# A minibinder against a Myxococcales translational machinery protein

An exposed leucine, flanked by lysines along one helix, marks the binding site on this translational machinery protein from a Myxococcales bacterium.

Target sequence: MTFHAVVWLDHQQARVFHITAEAFDEATFKAPKHHVTSSHGARDQHARGETREAAQFFEAIARALSDSQEILVLGPGTAKLALVKHMHKHDPKVEARIVGVETADHPTDAQIVAHARAYFRTNDPLLGR

Starting 63-residue minibinder: NPELDERERNLKDVIKYYKEIKAKLEKAGSGKDIMIHYRAVKNIIKNLKKELREVRAKKAALA

Predicted structure:
Amino acid sequence: MTFHAVVWLDHQQARVFHITAEAFDEATFKAPKHHVTSSHGARDQHARGETREAAQFFEAIARALSDSQEILVLGPGTAKLALVKHMHKHDPKVEARIVGVETADHPTDAQIVAHARAYFRTNDPLLGR
Amino acid sequence: NPELDERERNLKDVIKYYKEIKAKLEKAGSGKDIMIHYRAVKNIIKNLKKELREVRAKKAALA
Repeated sequence: MTFHAVVWLDHQQARVFHITAEAFDEATFKAPKHHVTSSHGARDQHARGETREAAQFFEAIARALSDSQEILVLGPGTAKLALVKHMHKHDPKVEARIVGVETADHPTDAQIVAHARAYFRTNDPLLGR
Repeated sequence: NPELDERERNLKDVIKYYKEIKAKLEKAGSGKDIMIHYRAVKNIIKNLKKELREVRAKKAALA
């Protein structure tokens, strides 16, 4: 049973955890590679809008979340917002299960899972609180 | 700072559509599932507005 899930993502990867009371599993998805840019730190031309590769990345994440009833979305920057925007347009039933969107700066697996468990205990609207 | 600008734009977009969802839920009535969804949407908006204020403060500090 995968009632609760948490995803953490940045521009390089997404890490999806399905959480039960005593265990969790993890799936990792790689973001599409950048095209070669002219200099270090240059804007990634591929990331100006949602590309086909970016849409496929977000679609894979949404599919991994599709069996969960409560979803927590975490990330250090804009990637989490881009995921939510993608899901709003393309996966509205899964998007409706998002119960939190929060900033998290490169946590470990254990930190993600511990935070998610605490979050679902405290802020879980499906528990009738 | 273009990264903070992009983040702010995306925050405004996501807040806007959650506000639209909130308005639809308010019109849909008082079913158990509707109320649960409404509370989640309110909490999401609250946290996104907090992040937006933090981003705006960072931009002001760098100006």

All structures and effects on binding are computed, not measured. Binder helix 1 lies along the target helix bearing Lys80, Leu81 and Lys85, while binder helix 2 covers the target segment from Ile98 to Thr103. Replacements carry forward only where stated.

## Polar contacts and edges of the site

Trial 1 combines D13G, Y18V and I36Y. Binder Asp13 forms a salt bridge with target Lys85, Tyr18 hydrogen-bonds to target Glu95, and Ile36 rests on target Pro125 and Leu126. Per the model, the combination probably impairs recognition severely. No reliable pose emerges; lost polar contacts or a helix loosened by glycine could be responsible.

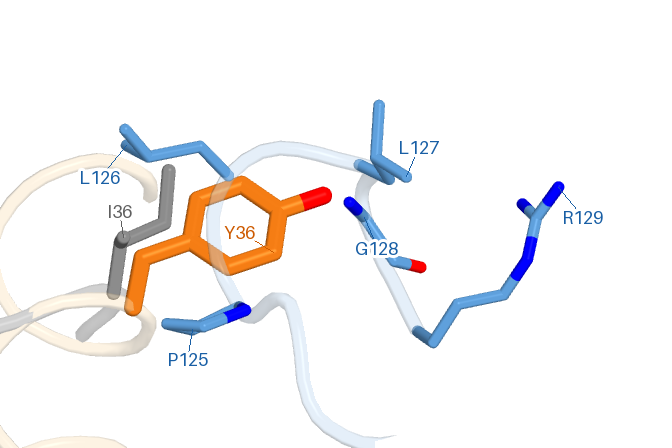
I36Y overlaid on the earlier pose near target Pro125 and Leu126, with the old side chain gray, the new one orange and target residues blue. Each close-up shows one of several predicted models, with close polar atoms joined by dashes; the discussion ignores those that don't recur across predictions.

Trial 2 pairs E6L with N47Y. Binder Glu6 lies against target Thr78, and Asn47 grazes target Val101 and Glu102. Predicted engagement is greatly reduced relative to the best design so far. The variant cannot be placed confidently, so contacts offer no explanation.

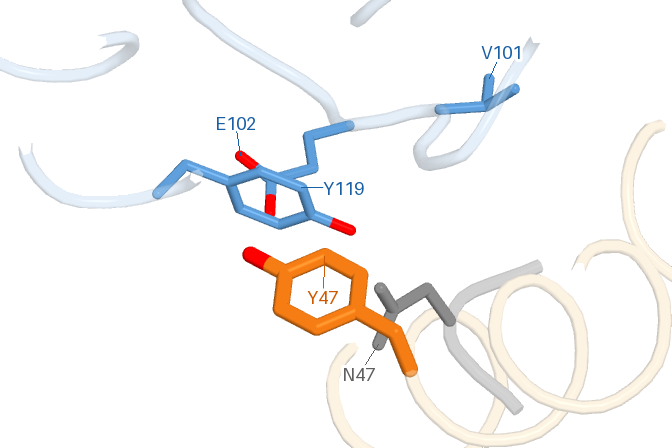
N47Y near target Val101, Glu102 and Tyr119.

In trial 3, Y18F removes the hydroxyl facing target Glu95, and E51M removes a carboxylate that pairs with target Lys80 and hydrogen-bonds to Thr103. One would expect this variant to bind far more weakly. Its pose is uncertain, and either polar group may be the important loss.

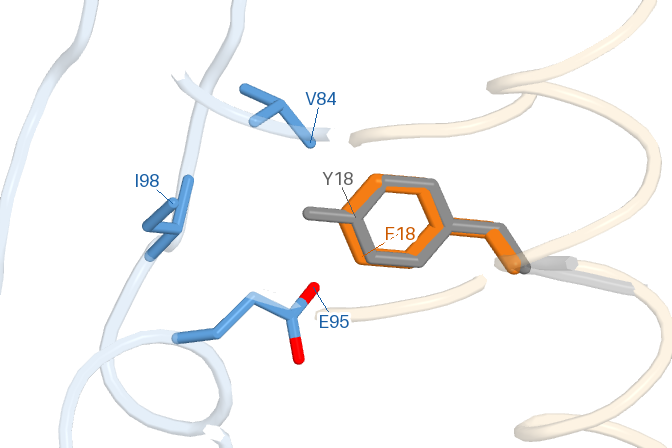
Y18F overlaid on the earlier pose near target Val84, Glu95 and Ile98.

Trial 4 makes R39H and N47L, where helix 2 only brushes target Pro125 and Arg129, and Val101 and Glu102, respectively. Given these replacements, the binder is predicted to bind worse. Leu47 packs along target Ile98 to Val101, but the pose shifts and helix 1 loses contacts with target Gly77 and Thr78, perhaps outweighing the gain.

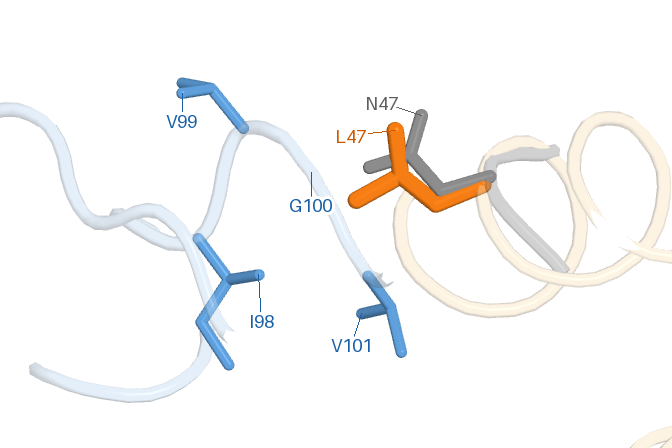
N47L beside target Ile98 to Val101, with the old binder overlaid on the new pose.

## The region around target Thr78

Trial 5 introduces E6F and N10F. Both original residues touch target Thr78, and Asn10 also meets target Leu81 and hydrogen-bonds to Lys85. The model suggests sharply impaired recognition. Phe10 contacts target Thr78 and Leu81, Phe6 finds no stable partner, and binder Arg7 and Leu11 lose contacts. The added bulk may unseat helix 1.

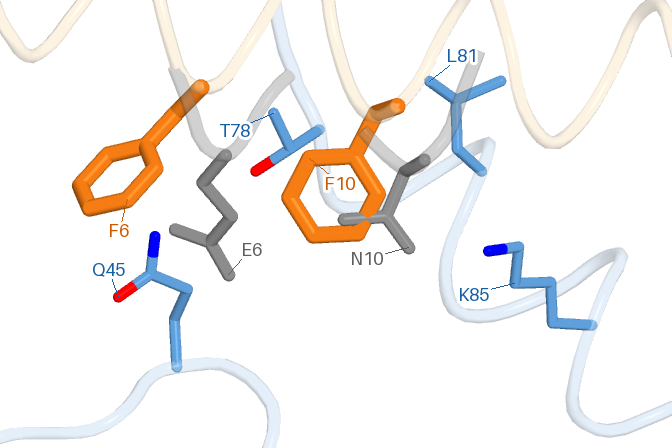
E6F and N10F near target Thr78, Leu81 and Lys85.

Trial 6 combines R7Y and K46R. Binder Arg7 hydrogen-bonds to the backbone of target Pro76 but sits near the positive Lys80; binder Lys46 has no lasting contact. Predicted engagement improves, and both replacements carry forward. Tyr7 lies against target Gly77, Thr78 and Leu81 and hydrogen-bonds to Lys80. Since Arg46 remains unengaged, relief of repulsion and added packing at position 7 are plausible causes.

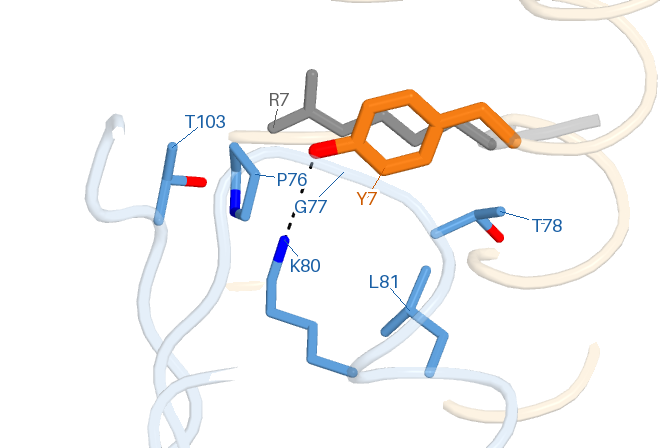
R7Y among target Pro76, Gly77, Thr78, Lys80 and Leu81.

Trial 7 replaces that tyrosine through Y7H and adds I36K and H37R, where helix 2 grazes target Leu126 and rests on Ala96. This variant is expected to bind more tightly and becomes the best design so far. His7 retains target Gly77 and Thr78, while Lys36 has no steady partner. Arg37 gains a salt bridge to target Glu95 and a hydrogen bond to the Ala96 backbone, which may explain the improvement, although no replacement is isolated.

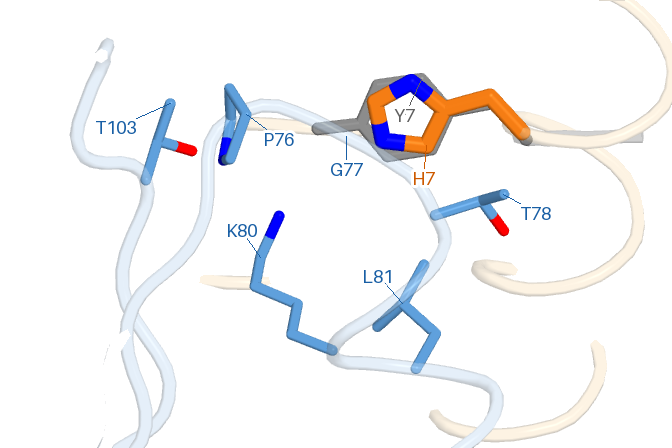
Y7H near target Gly77, Thr78 and Lys80.

## The central face and its flanking charges

Trial 8 makes Y17F, Y18N and I44V. Both binder tyrosines hydrogen-bond to target Glu95, Tyr17 also to target His88, and Ile44 spans target Ile98 to Val101. The altered binder is predicted to bind far worse. Phe17 touches target Lys85 and His88 without hydrogen bonds, Asn18 disengages, and Val44 reaches only target Val99 and Gly100. These losses may add up.

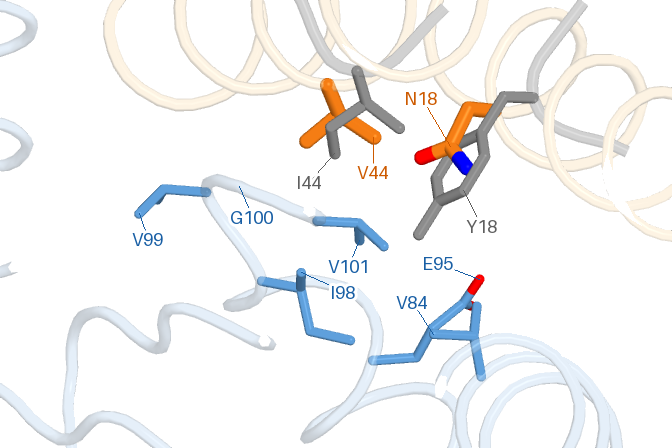
I44V and Y18N near target Val84, Glu95 and Ile98 to Val101.

Trial 9 pairs D13S, at the salt bridge to target Lys85, with R46K, away from the interface. Per the model, recognition probably stays intact. Ser13 scarcely reaches that lysine, suggesting that the bridge is dispensable, as exposed ion pairs often are.

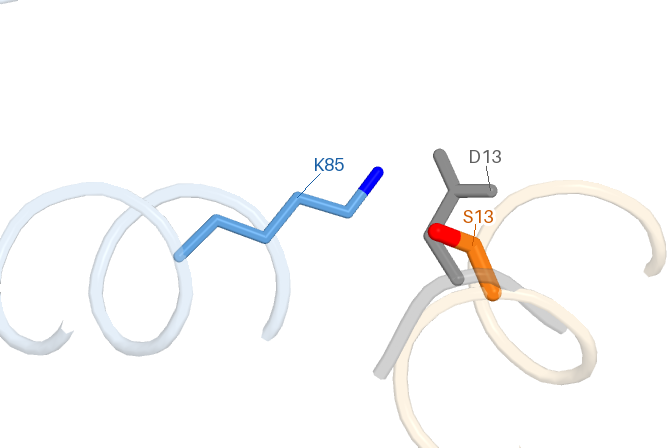
D13S beside target Lys85.

Trial 10 combines N10M and I44T. Binder Asn10 now hydrogen-bonds to target Thr78 and Lys85, and Ile44 covers target Ile98 to Val101. Computed engagement is comparable to the best design so far. Met10 settles against target Thr78, Leu81 and Ala82, whereas Thr44 keeps only target Val101, so a gain and a loss may cancel.

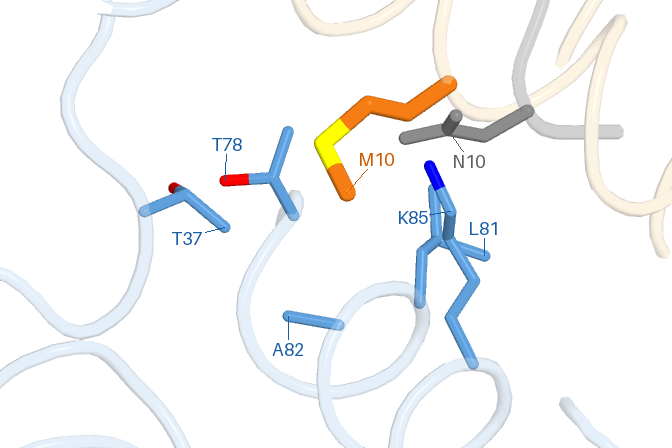
N10M near target Thr78, Leu81, Ala82 and Lys85.

In trial 11, R37Y and E51R replace the salt-bridge partners of target Glu95 and Lys80, respectively. One would expect much weaker binding. No dependable pose results, but an arginine facing target Lys80 would plausibly turn attraction into repulsion.

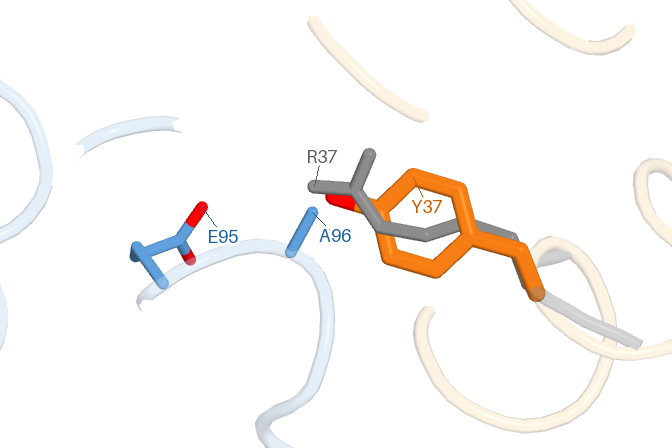
R37Y overlaid on the earlier pose near target Glu95 and Ala96.

Trial 12 makes V14M and R37K. Binder Val14 sits against target Leu81 and Lys85, and Arg37 engages target Glu95 and Ala96. With these replacements, the binder is predicted to bind about the same. Met14 touches target Leu81 and Val84, and Lys37 keeps the backbone hydrogen bond to target Ala96. The salt bridges to target Glu95 and Lys85 disappear, so neither seems essential.

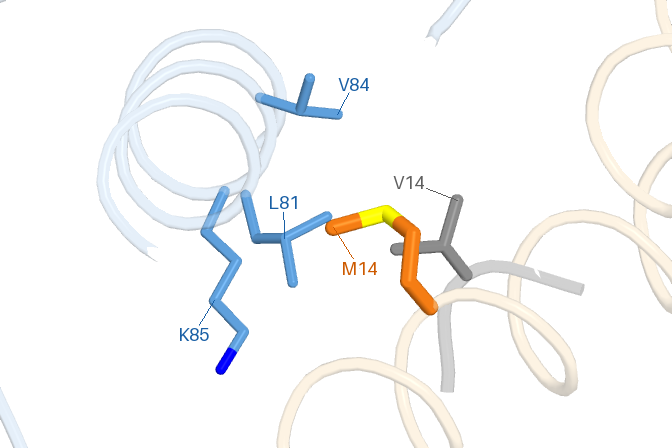
V14M near target Leu81, Val84 and Lys85.

Trial 13 changes the same valine through V14T, and the unengaged binder Arg46 through R46G. Modelled recognition is essentially unchanged. Thr14 still meets target Leu81, probably because threonine shares valine's compact, branched shape.

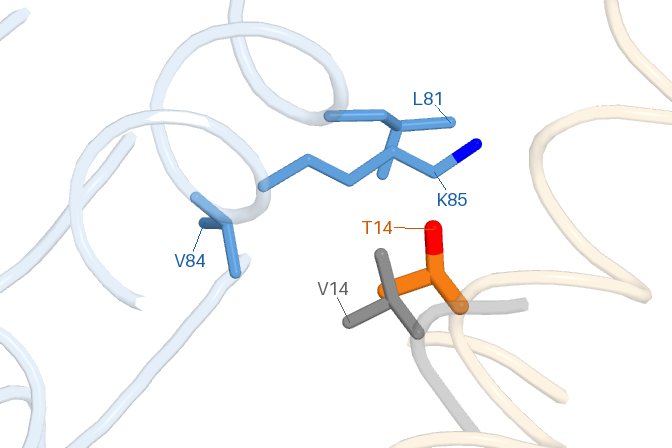
V14T near target Leu81, Val84 and Lys85.

Trial 14 pairs Y17E, at the ring contacting target His88 and Glu95, with E51R, opposite target Lys80 and Thr103. Predicted engagement falls far below that of the best design so far. The pose is unresolved, but each replacement could bring like charges together.

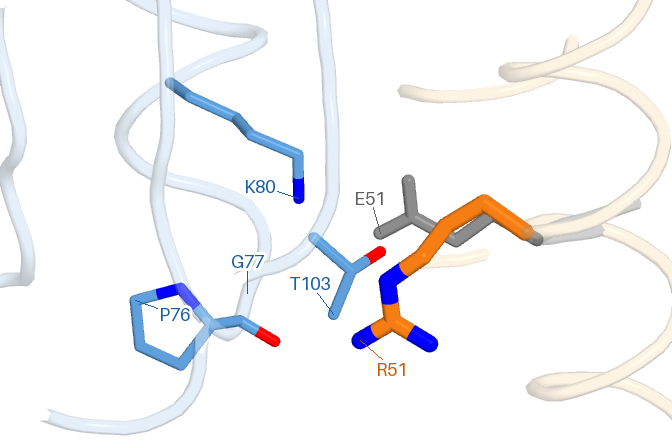
E51R overlaid on the earlier pose near target Lys80 and Thr103.

## The helical surface around target Leu81

Trial 15 combines N10M and Y18H. Binder Asn10 hydrogen-bonds to target Thr78 and Lys85, while Tyr18 touches target Val84 and bonds to Glu95. One would expect tighter binding, and both replacements are kept. Met10 again covers target Thr78, Leu81 and Ala82, His18 makes only glancing contact, and binder Tyr17 gains hydrogen bonds to the backbone of target Val84 and Lys85. Flexible methionine may suit this largely nonpolar patch, and the smaller histidine may let its neighbor resettle.

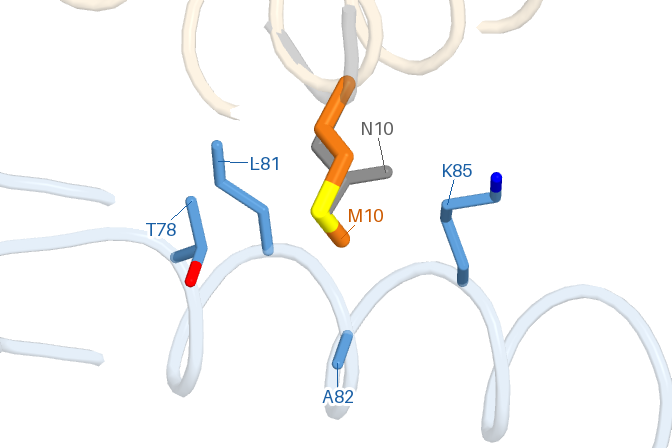
N10M beside target Thr78, Leu81, Ala82 and Lys85.

Trial 16 introduces V14Y, facing target Leu81 and Lys85, and A40V, facing target Val99. The binder is then predicted to bind far worse. Tyr14 contacts target Val84 instead, Val40 stays on target Val99, and binder Tyr17 trades its backbone hydrogen bonds for side-chain ones. Either enlargement may crowd the interface.

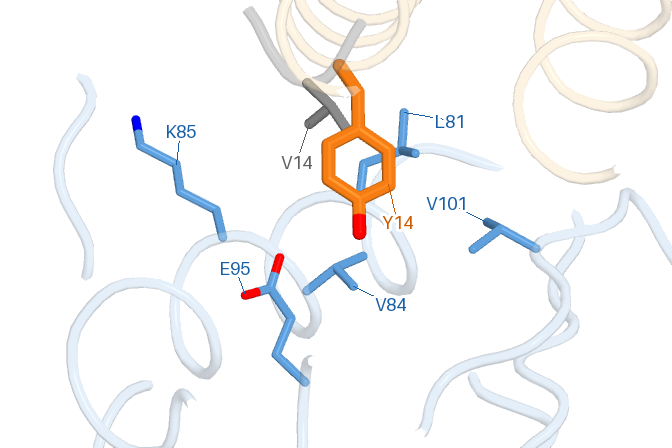
V14Y near target Leu81, Val84, Lys85 and Glu95.

Trial 17 makes M10Q on the target's Leu81 patch, R37K against its Ala96, and E51L opposite its Lys80 and Thr103. Per the model, these probably impair recognition greatly. Gln10 loses target Ala82, Lys37 disengages, and Leu51 only skims the glutamate's former partners. The lost salt bridge is a plausible cause, since every variant lacking binder Glu51 fares far worse, though each carries other replacements.

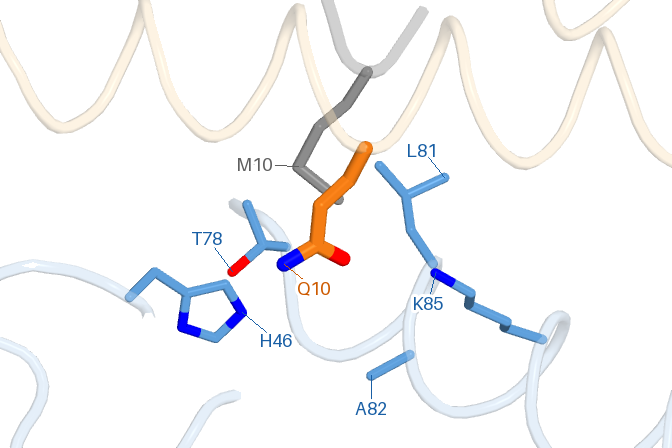
M10Q near target Thr78, Leu81, Ala82 and Lys85.

## The whole interface

The best design overall comes from trial 15 and carries R7H, N10M, Y18H, I36K, H37R and K46R relative to the start. It has a confidently modelled interface and is predicted to bind far better than the starting design.

Final sequence: NPELDEHERMLKDVIKYHKEIKAKLEKAGSGKDIMKRYRAVKNIIRNLKKELREVRAKKAALA

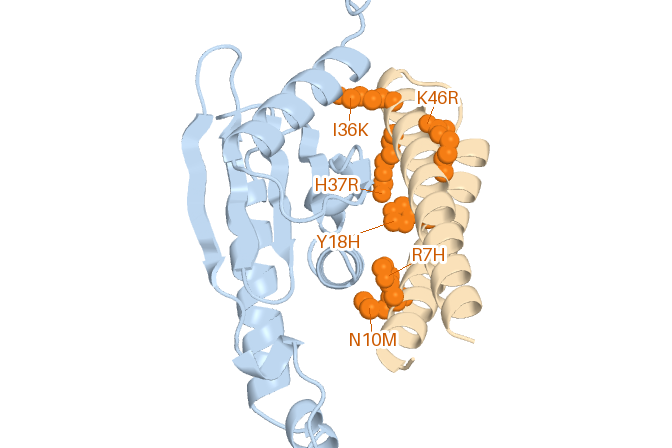
The final complex, with the target pale blue, the binder pale orange and side chains that differ from the start as orange spheres.

On binder helix 1, the predictions favor a neutral ring at position 7 near target Lys80, methionine at 10 and leucine at 11 against target Leu81, and tyrosine at 17 beside target His88. Position 14 accepts valine, threonine or methionine, and histidine suits 18 alongside Met10. On helix 2, they favor glutamate at 51 opposite target Lys80, arginine or lysine at 37 near target Ala96, and nonpolar Ala40, Ile44 and Leu48 over target Ile98 to Val101. Binder positions 13 and 46 appear more tolerant.

The predictions disfavor losing or reversing the charge at 51, replacing Tyr17, placing aromatic bulk at 10 or 14, and introducing large hydrophobic residues at 6 or 47. These preferences remain inferences, because all replacements come in combinations and binder Leu11 and Leu48 are never varied.